Client: One phenylalanine on a strand of my target, a DUF4334 domain-containing protein, meets both a helix and a strand of a 69-residue minibinder.

The target sequence is: MCRALDKSGWYGKTFHSTMDAEPLICRAEDGTLFSDVELGGGKATLWNIEFRGEVTATMVYDGRAVFDHFKRLDDNTLMGIMNGRPELVLAGGEFFYFLLERV

The starting binder is: VTEEEYKNDPVLRLLGRAGPGAPADFRVIERAPPERRAAVAKALRELAAIREDSPEKLRAQLAKIRRLQ

Computed backbone of the complex, before any changes:
Amino acid sequence: MCRALDKSGWYGKTFHSTMDAEPLICRAEDGTLFSDVELGGGKATLWNIEFRGEVTATMVYDGRAVFDHFKRLDDNTLMGIMNGRPELVLAGGEFFYFLLERV
Amino acid sequence: VTEEEYKNDPVLRLLGRAGPGAPADFRVIERAPPERRAAVAKALRELAAIREDSPEKLRAQLAKIRRLQ
Repeated sequence: MCRALDKSGWYGKTFHSTMDAEPLICRAEDGTLFSDVELGGGKATLWNIEFRGEVTATMVYDGRAVFDHFKRLDDNTLMGIMNGRPELVLAGGEFFYFLLERV
Repeated sequence: VTEEEYKNDPVLRLLGRAGPGAPADFRVIERAPPERRAAVAKALRELAAIREDSPEKLRAQLAKIRRLQ
């Protein structure tokens, strides 16, 4: 899954509510943005989950054994780590880390 | 929700104060701004240290910090 993100034109994420998040907003070749529910296996939900002693906002994918932990760098910037089944989340044995900026 | 509840709830902080019907949109960025470089490095060490994998994998994760700069 994480390797496919480079080829997908992944743009970002949209969070409507705790029970309604779109993890893979992608940019099409014509420049339009769309939610690629096929790539992520659906949508996602948000939870406060303890991760190694810290409670973080954590996004759980609906259709894949994947969840993103978010560390807030400030009110407008997050660093995320994609966790879950190793075959889905590791590339060459490494976690996928990413930065998000609030639009 | 109280101001205290908001400040102490990571999900509420992520969603923000815009209220219902105003989604929180985030875009992926490839580089940390210079003023956030140290915070990104710290967060990566904290997250990577949770893994029990080898020191070589930890070094590789830290090298990605340069790419994010």

How do the two fit together?

Consultant: That is target Phe15, which touches the binder's Leu14 and Leu15 from helix 2 and Phe26 from its strand. The strand makes backbone hydrogen bonds with the target, while helix 3 covers target Met79 and Tyr97. All the structures and binding effects we discuss are computed, not measured. Each step is compared with the parent, the best design so far.

Client: What comes of E30N, in the loop after the strand, with A48N in helix 3?

Consultant: This design is expected to be a much stronger binder. Glu30 has no steady contact, whereas Asn30 rests against target Phe98 and Leu99 and hydrogen-bonds to the Leu99 backbone. Ala48 only grazes target Tyr97, but the binder's new Asn48 packs against it and Met79, and hydrogen-bonds to target Arg52 and Lys71. The pose also shifts, so neither mutation can take the credit alone. Both carry forward.

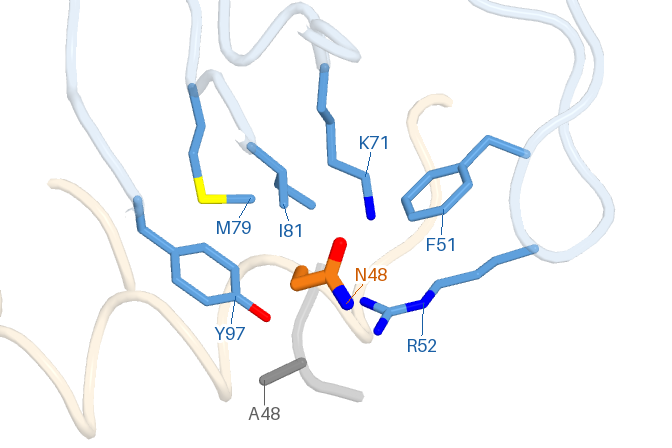
A48N with the old binder laid onto the new pose, the old side chain in gray, the new in orange, and target residues including Arg52, Lys71, Met79 and Tyr97 in blue. In every panel, a dashed line is a polar contact in that particular model; the description keeps to bonds found in a majority of the models.

Client: And L15R, in helix 2?

Consultant: A much weaker binder is expected. Leu15 sits against target Phe15, Ser17 and Leu46, while arginine merely brushes target Asn48, and binder residues 9 to 11 lose contacts too. A charged group probably suits this largely nonpolar patch poorly.

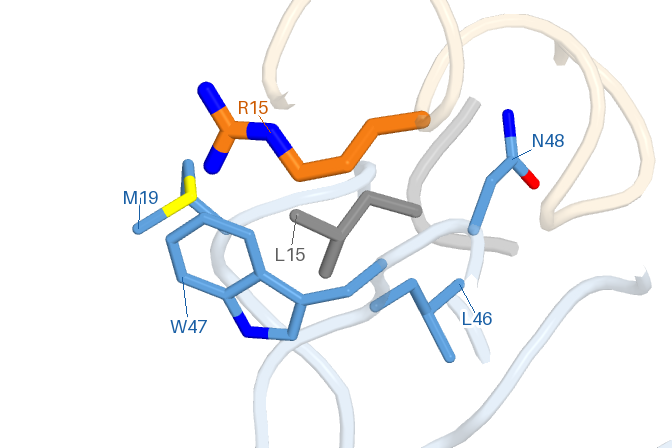
L15R near target Leu46, Trp47 and Asn48, with the old binder laid onto the new pose.

Client: What about L58Q, in helix 4?

Consultant: It is expected to be a weaker binder. Leu58 packs against target Leu73, which glutamine hardly reaches, and binder Glu52 loses contacts as well. New contacts elsewhere apparently do not make up for separating the two leucines.

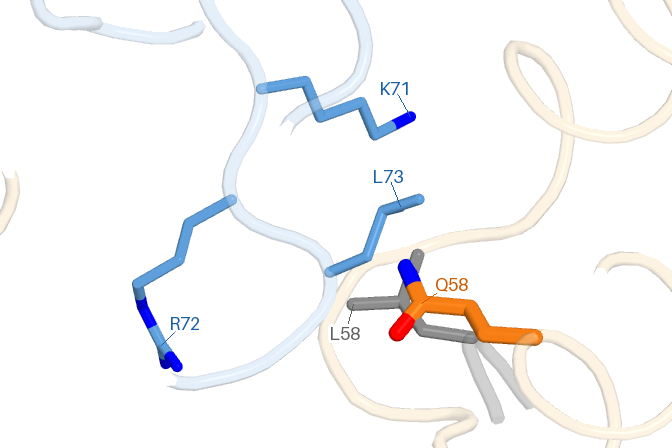
L58Q beside target Lys71, Arg72 and Leu73.

Client: How does F26M in the strand fare with N30R in the loop?

Consultant: The pair is expected to give a weaker binder. Methionine keeps the backbone bond to target Lys13 and fits the same pocket as phenylalanine, formed by target Phe15, Leu78, Leu100, Glu101 and Arg102. Arg30 loses the asparagine's hold on target Phe98 and Leu99. That is the clearer loss, though methionine may also fill the pocket less well.

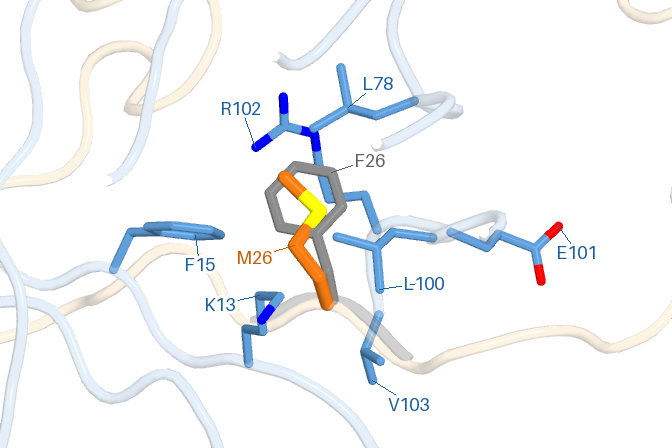
F26M among target Phe15, Leu78, Leu100 and Arg102.

Client: What does R66P do in helix 4?

Consultant: The expectation is a weaker binder. Arg66 forms a salt bridge with target Glu101, and proline has no lasting contact. Proline also lacks the backbone hydrogen a helix uses, which may explain why nearby binder Leu62 leaves target Thr77.

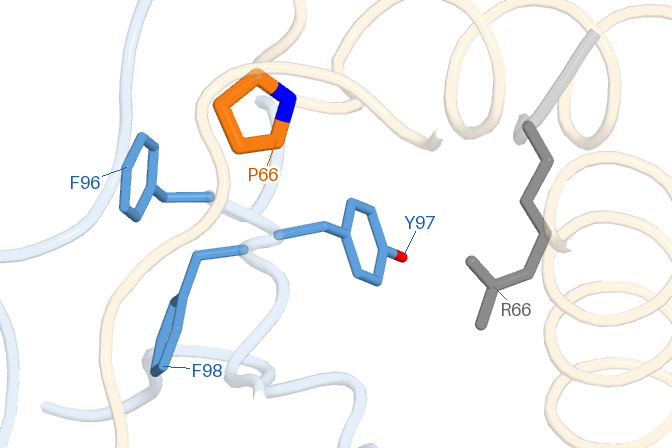
R66P with target Phe96, Tyr97 and Phe98, the old binder laid onto the new pose.

Client: Suppose N30S in the loop comes with R45L in helix 3?

Consultant: That design is expected to be a weaker binder. Ser30 gives up target Phe98 and Leu99, perhaps because it is too short, and Leu45 loses the arginine's packing against target Tyr97. Either loss could be responsible.

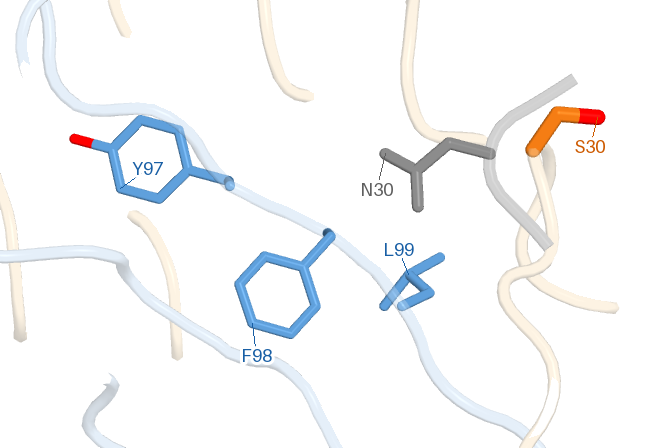
N30S near target Tyr97, Phe98 and Leu99.

Client: And the strand neighbours D25E and F26E?

Consultant: Together they are expected to make a weaker binder. Asp25 hydrogen-bonds to target Thr14 and Val103, and Phe26 fills the pocket beside target Phe15, but both glutamates only skim the surface. Burying a charge among nonpolar residues is costly, a plausible cause that this step does not isolate.

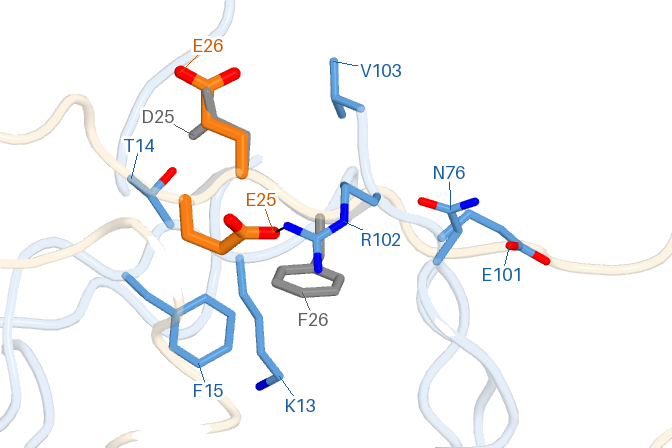
F26E and D25E with target Lys13, Thr14, Phe15, Arg102 and Val103.

Client: What happens with R27Y, also in the strand?

Consultant: Expect a weaker binder. Arg27 lies against target Tyr11 and Val103 and holds Glu101 through a backbone bond and a salt bridge. Tyr27 instead takes over the contacts that Phe26 makes in the parent, while binder Asp25 now pairs with target Phe15. The strand seems to slip by one residue, putting the new ring in the pocket at the expense of the arginine's interactions.

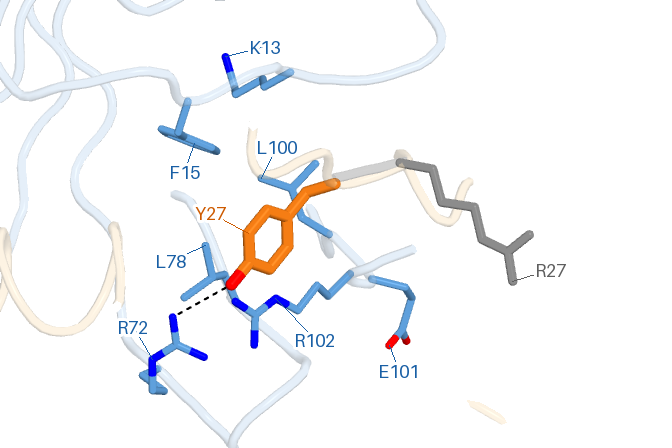
R27Y among target Lys13, Phe15, Arg72, Leu78 and Leu100.

Client: How about D9N, in the loop before helix 2?

Consultant: This one is expected to be a stronger binder, and it becomes the parent. Aspartate and asparagine both hydrogen-bond to target Asn48, so the local contact does not explain the gain. Removing the charge may help. Farther away, binder Glu52 gains packing against target Glu54 and Thr56, and binder Arg66 gains a hydrogen bond to target Thr77.

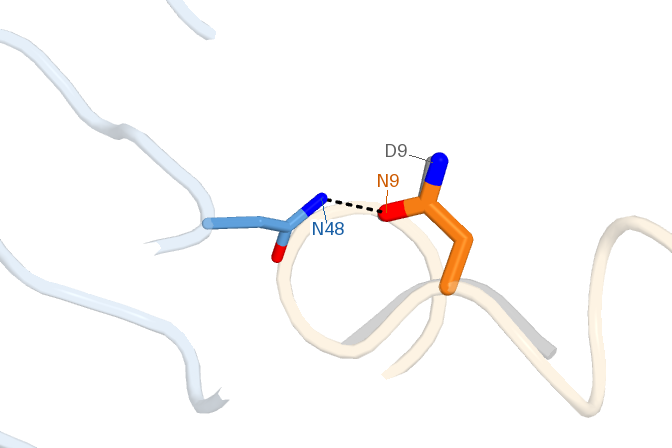
D9N beside target Asn48.

Client: What follows from A24H in the strand with Q69E at the chain's end?

Consultant: The result is expected to be a much weaker binder than the new parent. His24 keeps alanine's backbone bond to target Phe15 and adds a hydrogen bond to Arg102, while residue 69 scarcely meets target Leu99 either way. Those contacts leave the drop unexplained, though elsewhere binder Arg13 loses its salt bridge to target Asp75, and binder Asn30 its bond to target Leu99.

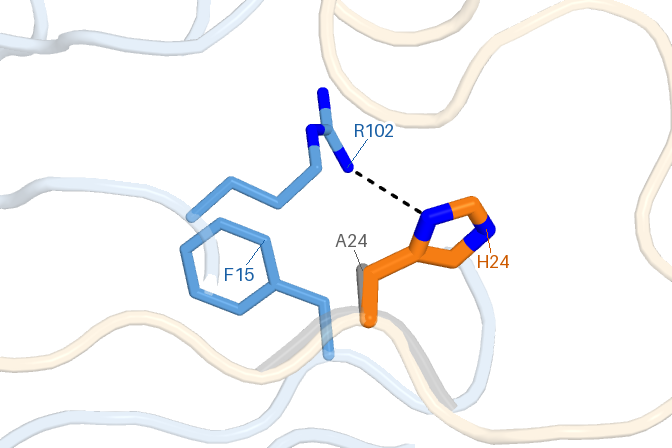
A24H with target Phe15 and Arg102.

Client: And P10I, at the start of helix 2?

Consultant: It is expected to be a far weaker binder. Isoleucine touches target Asn48, Thr56 and Ala57 just as proline does, but binder Asn9 and Val11 lose their hydrogen bonds to target Asn48. Proline's rigid ring may help set how this helix meets the target.

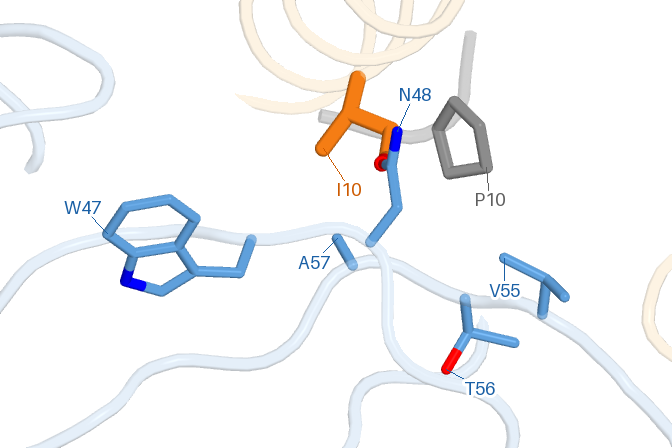
P10I against target Asn48, Thr56 and Ala57.

Client: What about G19A, in the loop after helix 2, with L47Q in helix 3?

Consultant: A much weaker binder is expected here. Gly19 has only a glancing contact with target His16, which alanine lacks. Gln47 still meets target Leu73 and Met79 but drops leucine's backbone bond to Lys71, and binder Asn48 loses its hydrogen bonds to target Arg52 and Tyr97. A polar amide may sit badly on that greasy surface, or the loop may need glycine's flexibility.

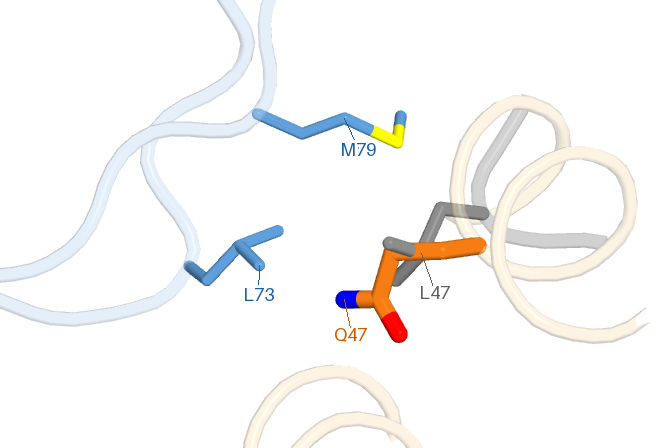
L47Q beside target Leu73 and Met79.

Client: How does L44A, in helix 3, turn out?

Consultant: This mutation is expected to yield a much weaker binder. Leu44 spans target Met79, Tyr97 and Leu99, whereas alanine reaches only Tyr97. A lone methyl group probably leaves this hydrophobic patch underfilled.

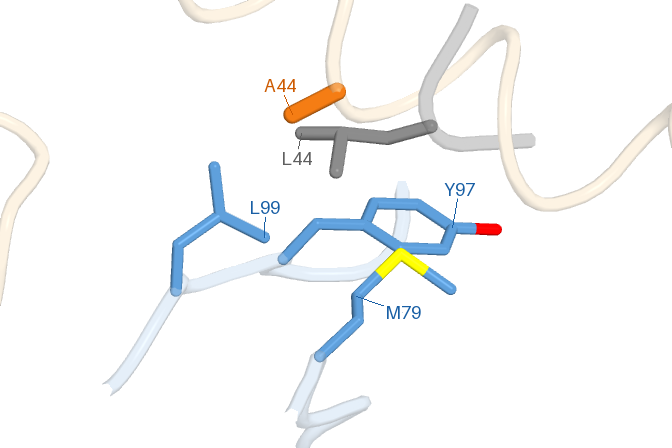
L44A facing target Met79, Tyr97 and Leu99.

Client: And F26L in the strand with R51Y, in the loop after helix 3?

Consultant: That combination is expected to be a far weaker binder. In the parent, Phe26 occupies its pocket, and Arg51 lies against target Glu54 and hydrogen-bonds to the backbone of target Gly53. The variant cannot be placed reliably on the target, so its contacts offer no explanation, and neither mutation can be singled out.

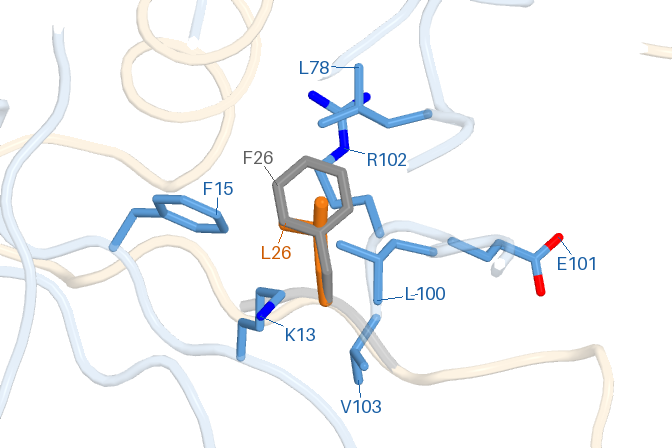
F26L with target Phe15, Leu78, Leu100 and Arg102.

Client: What do R27N and N30D do to the strand and its following loop?

Consultant: They are expected to produce a much weaker binder. Asn27 keeps the arginine's packing and backbone bond but loses the salt bridge to target Glu101. Asp30 lets go of target Phe98 and Leu99. Aspartate resembles asparagine in shape but cannot donate a side-chain hydrogen bond, which may matter alongside the missing salt bridge.

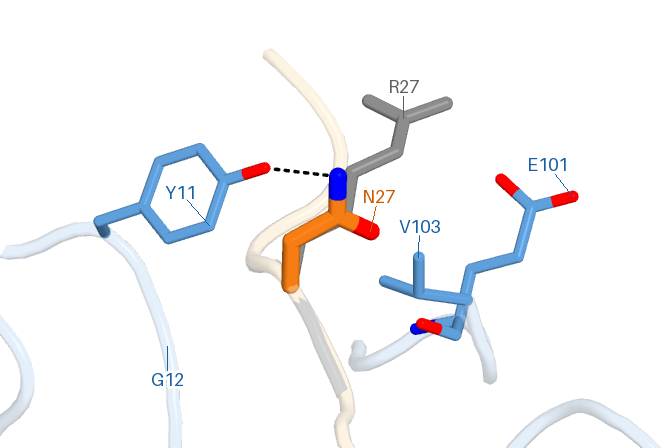
R27N near target Tyr11, Glu101 and Val103.

Client: How about L15Q in helix 2 with E52Q in the loop after helix 3?

Consultant: The expected result is a much weaker binder. Gln15 makes only faint contact where leucine packs against target Phe15, Ser17, Thr18 and Leu46, and binder Pro23 and Ala24 lose contacts too. Gln52 escapes the like charge of target Glu54 but forfeits glutamate's salt bridge with target Arg72. The loss at position 15 echoes L15R, although both mutations may contribute.

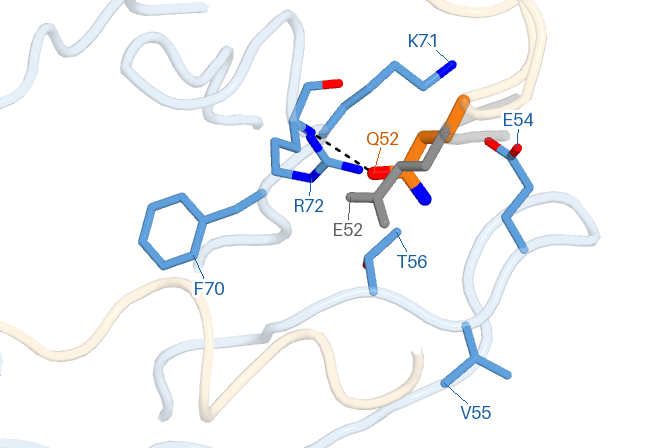
E52Q among target Glu54, Thr56, Lys71 and Arg72.

Client: And P10Q, in helix 2?

Consultant: It is expected to be a much weaker binder. Glutamine retains proline's packing against target Thr56 and Ala57, adds Val55, and hydrogen-bonds to target Asn48 and Arg72. Yet binder Leu47 and Asn48 lose their backbone bonds to target Lys71. As with isoleucine, the losses appear at other residues, suggesting that proline helps position the binder.

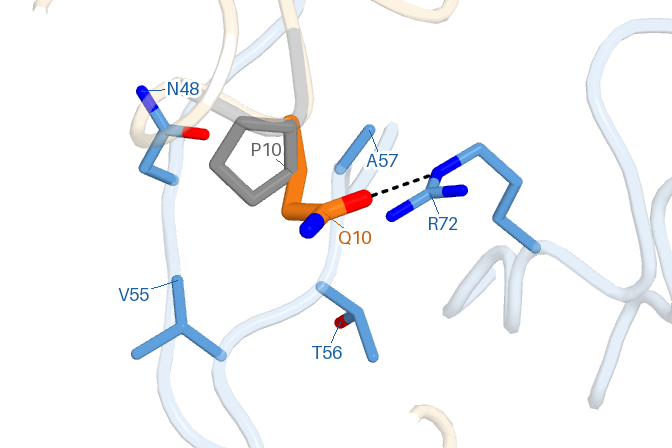
P10Q with target Asn48, Val55, Thr56, Ala57 and Arg72.

Client: Which design comes out best overall?

Consultant: The one carrying D9N, E30N and A48N, which is expected to be a much stronger binder than the starting design and has a confidently predicted interface.

Its sequence is: VTEEEYKNNPVLRLLGRAGPGAPADFRVINRAPPERRAAVAKALRELNAIREDSPEKLRAQLAKIRRLQ

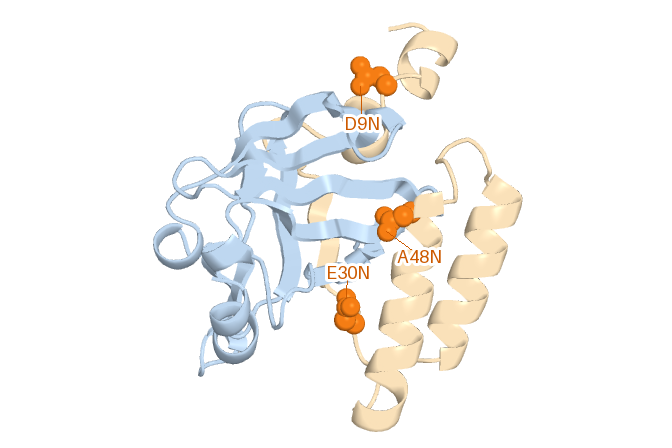
The whole final complex, with the target in pale blue, the binder in pale orange, and the side chains from D9N, E30N and A48N as orange spheres.

Client: So what does this target want from a binder?

Consultant: The predictions favor a backbone-paired strand flanked by hydrophobic helix faces. Binder Leu14, Leu15 and Phe26 gather around target Phe15, although Phe26 is never changed alone. Binder Leu44, Leu47 and Leu58 cover the surface formed by target Leu73, Met79, Tyr97 and Leu99. Sizeable nonpolar side chains appear to suit both areas.

Around them, the predictions favor binder arginines at 27 and 66 facing target Glu101, proline at 10, and asparagine over aspartate at 9. The hydrogen-bonding asparagines at binder positions 30 and 48 are favored as a pair.

They argue against putting polar or charged groups on the hydrophobic patches, shrinking binder Leu44, placing proline at 66, or adding an aromatic ring at 27 that can compete for the neighbouring pocket. An extra hydrogen bond is not worth pursuing if the rest of the modelled interface loosens with it.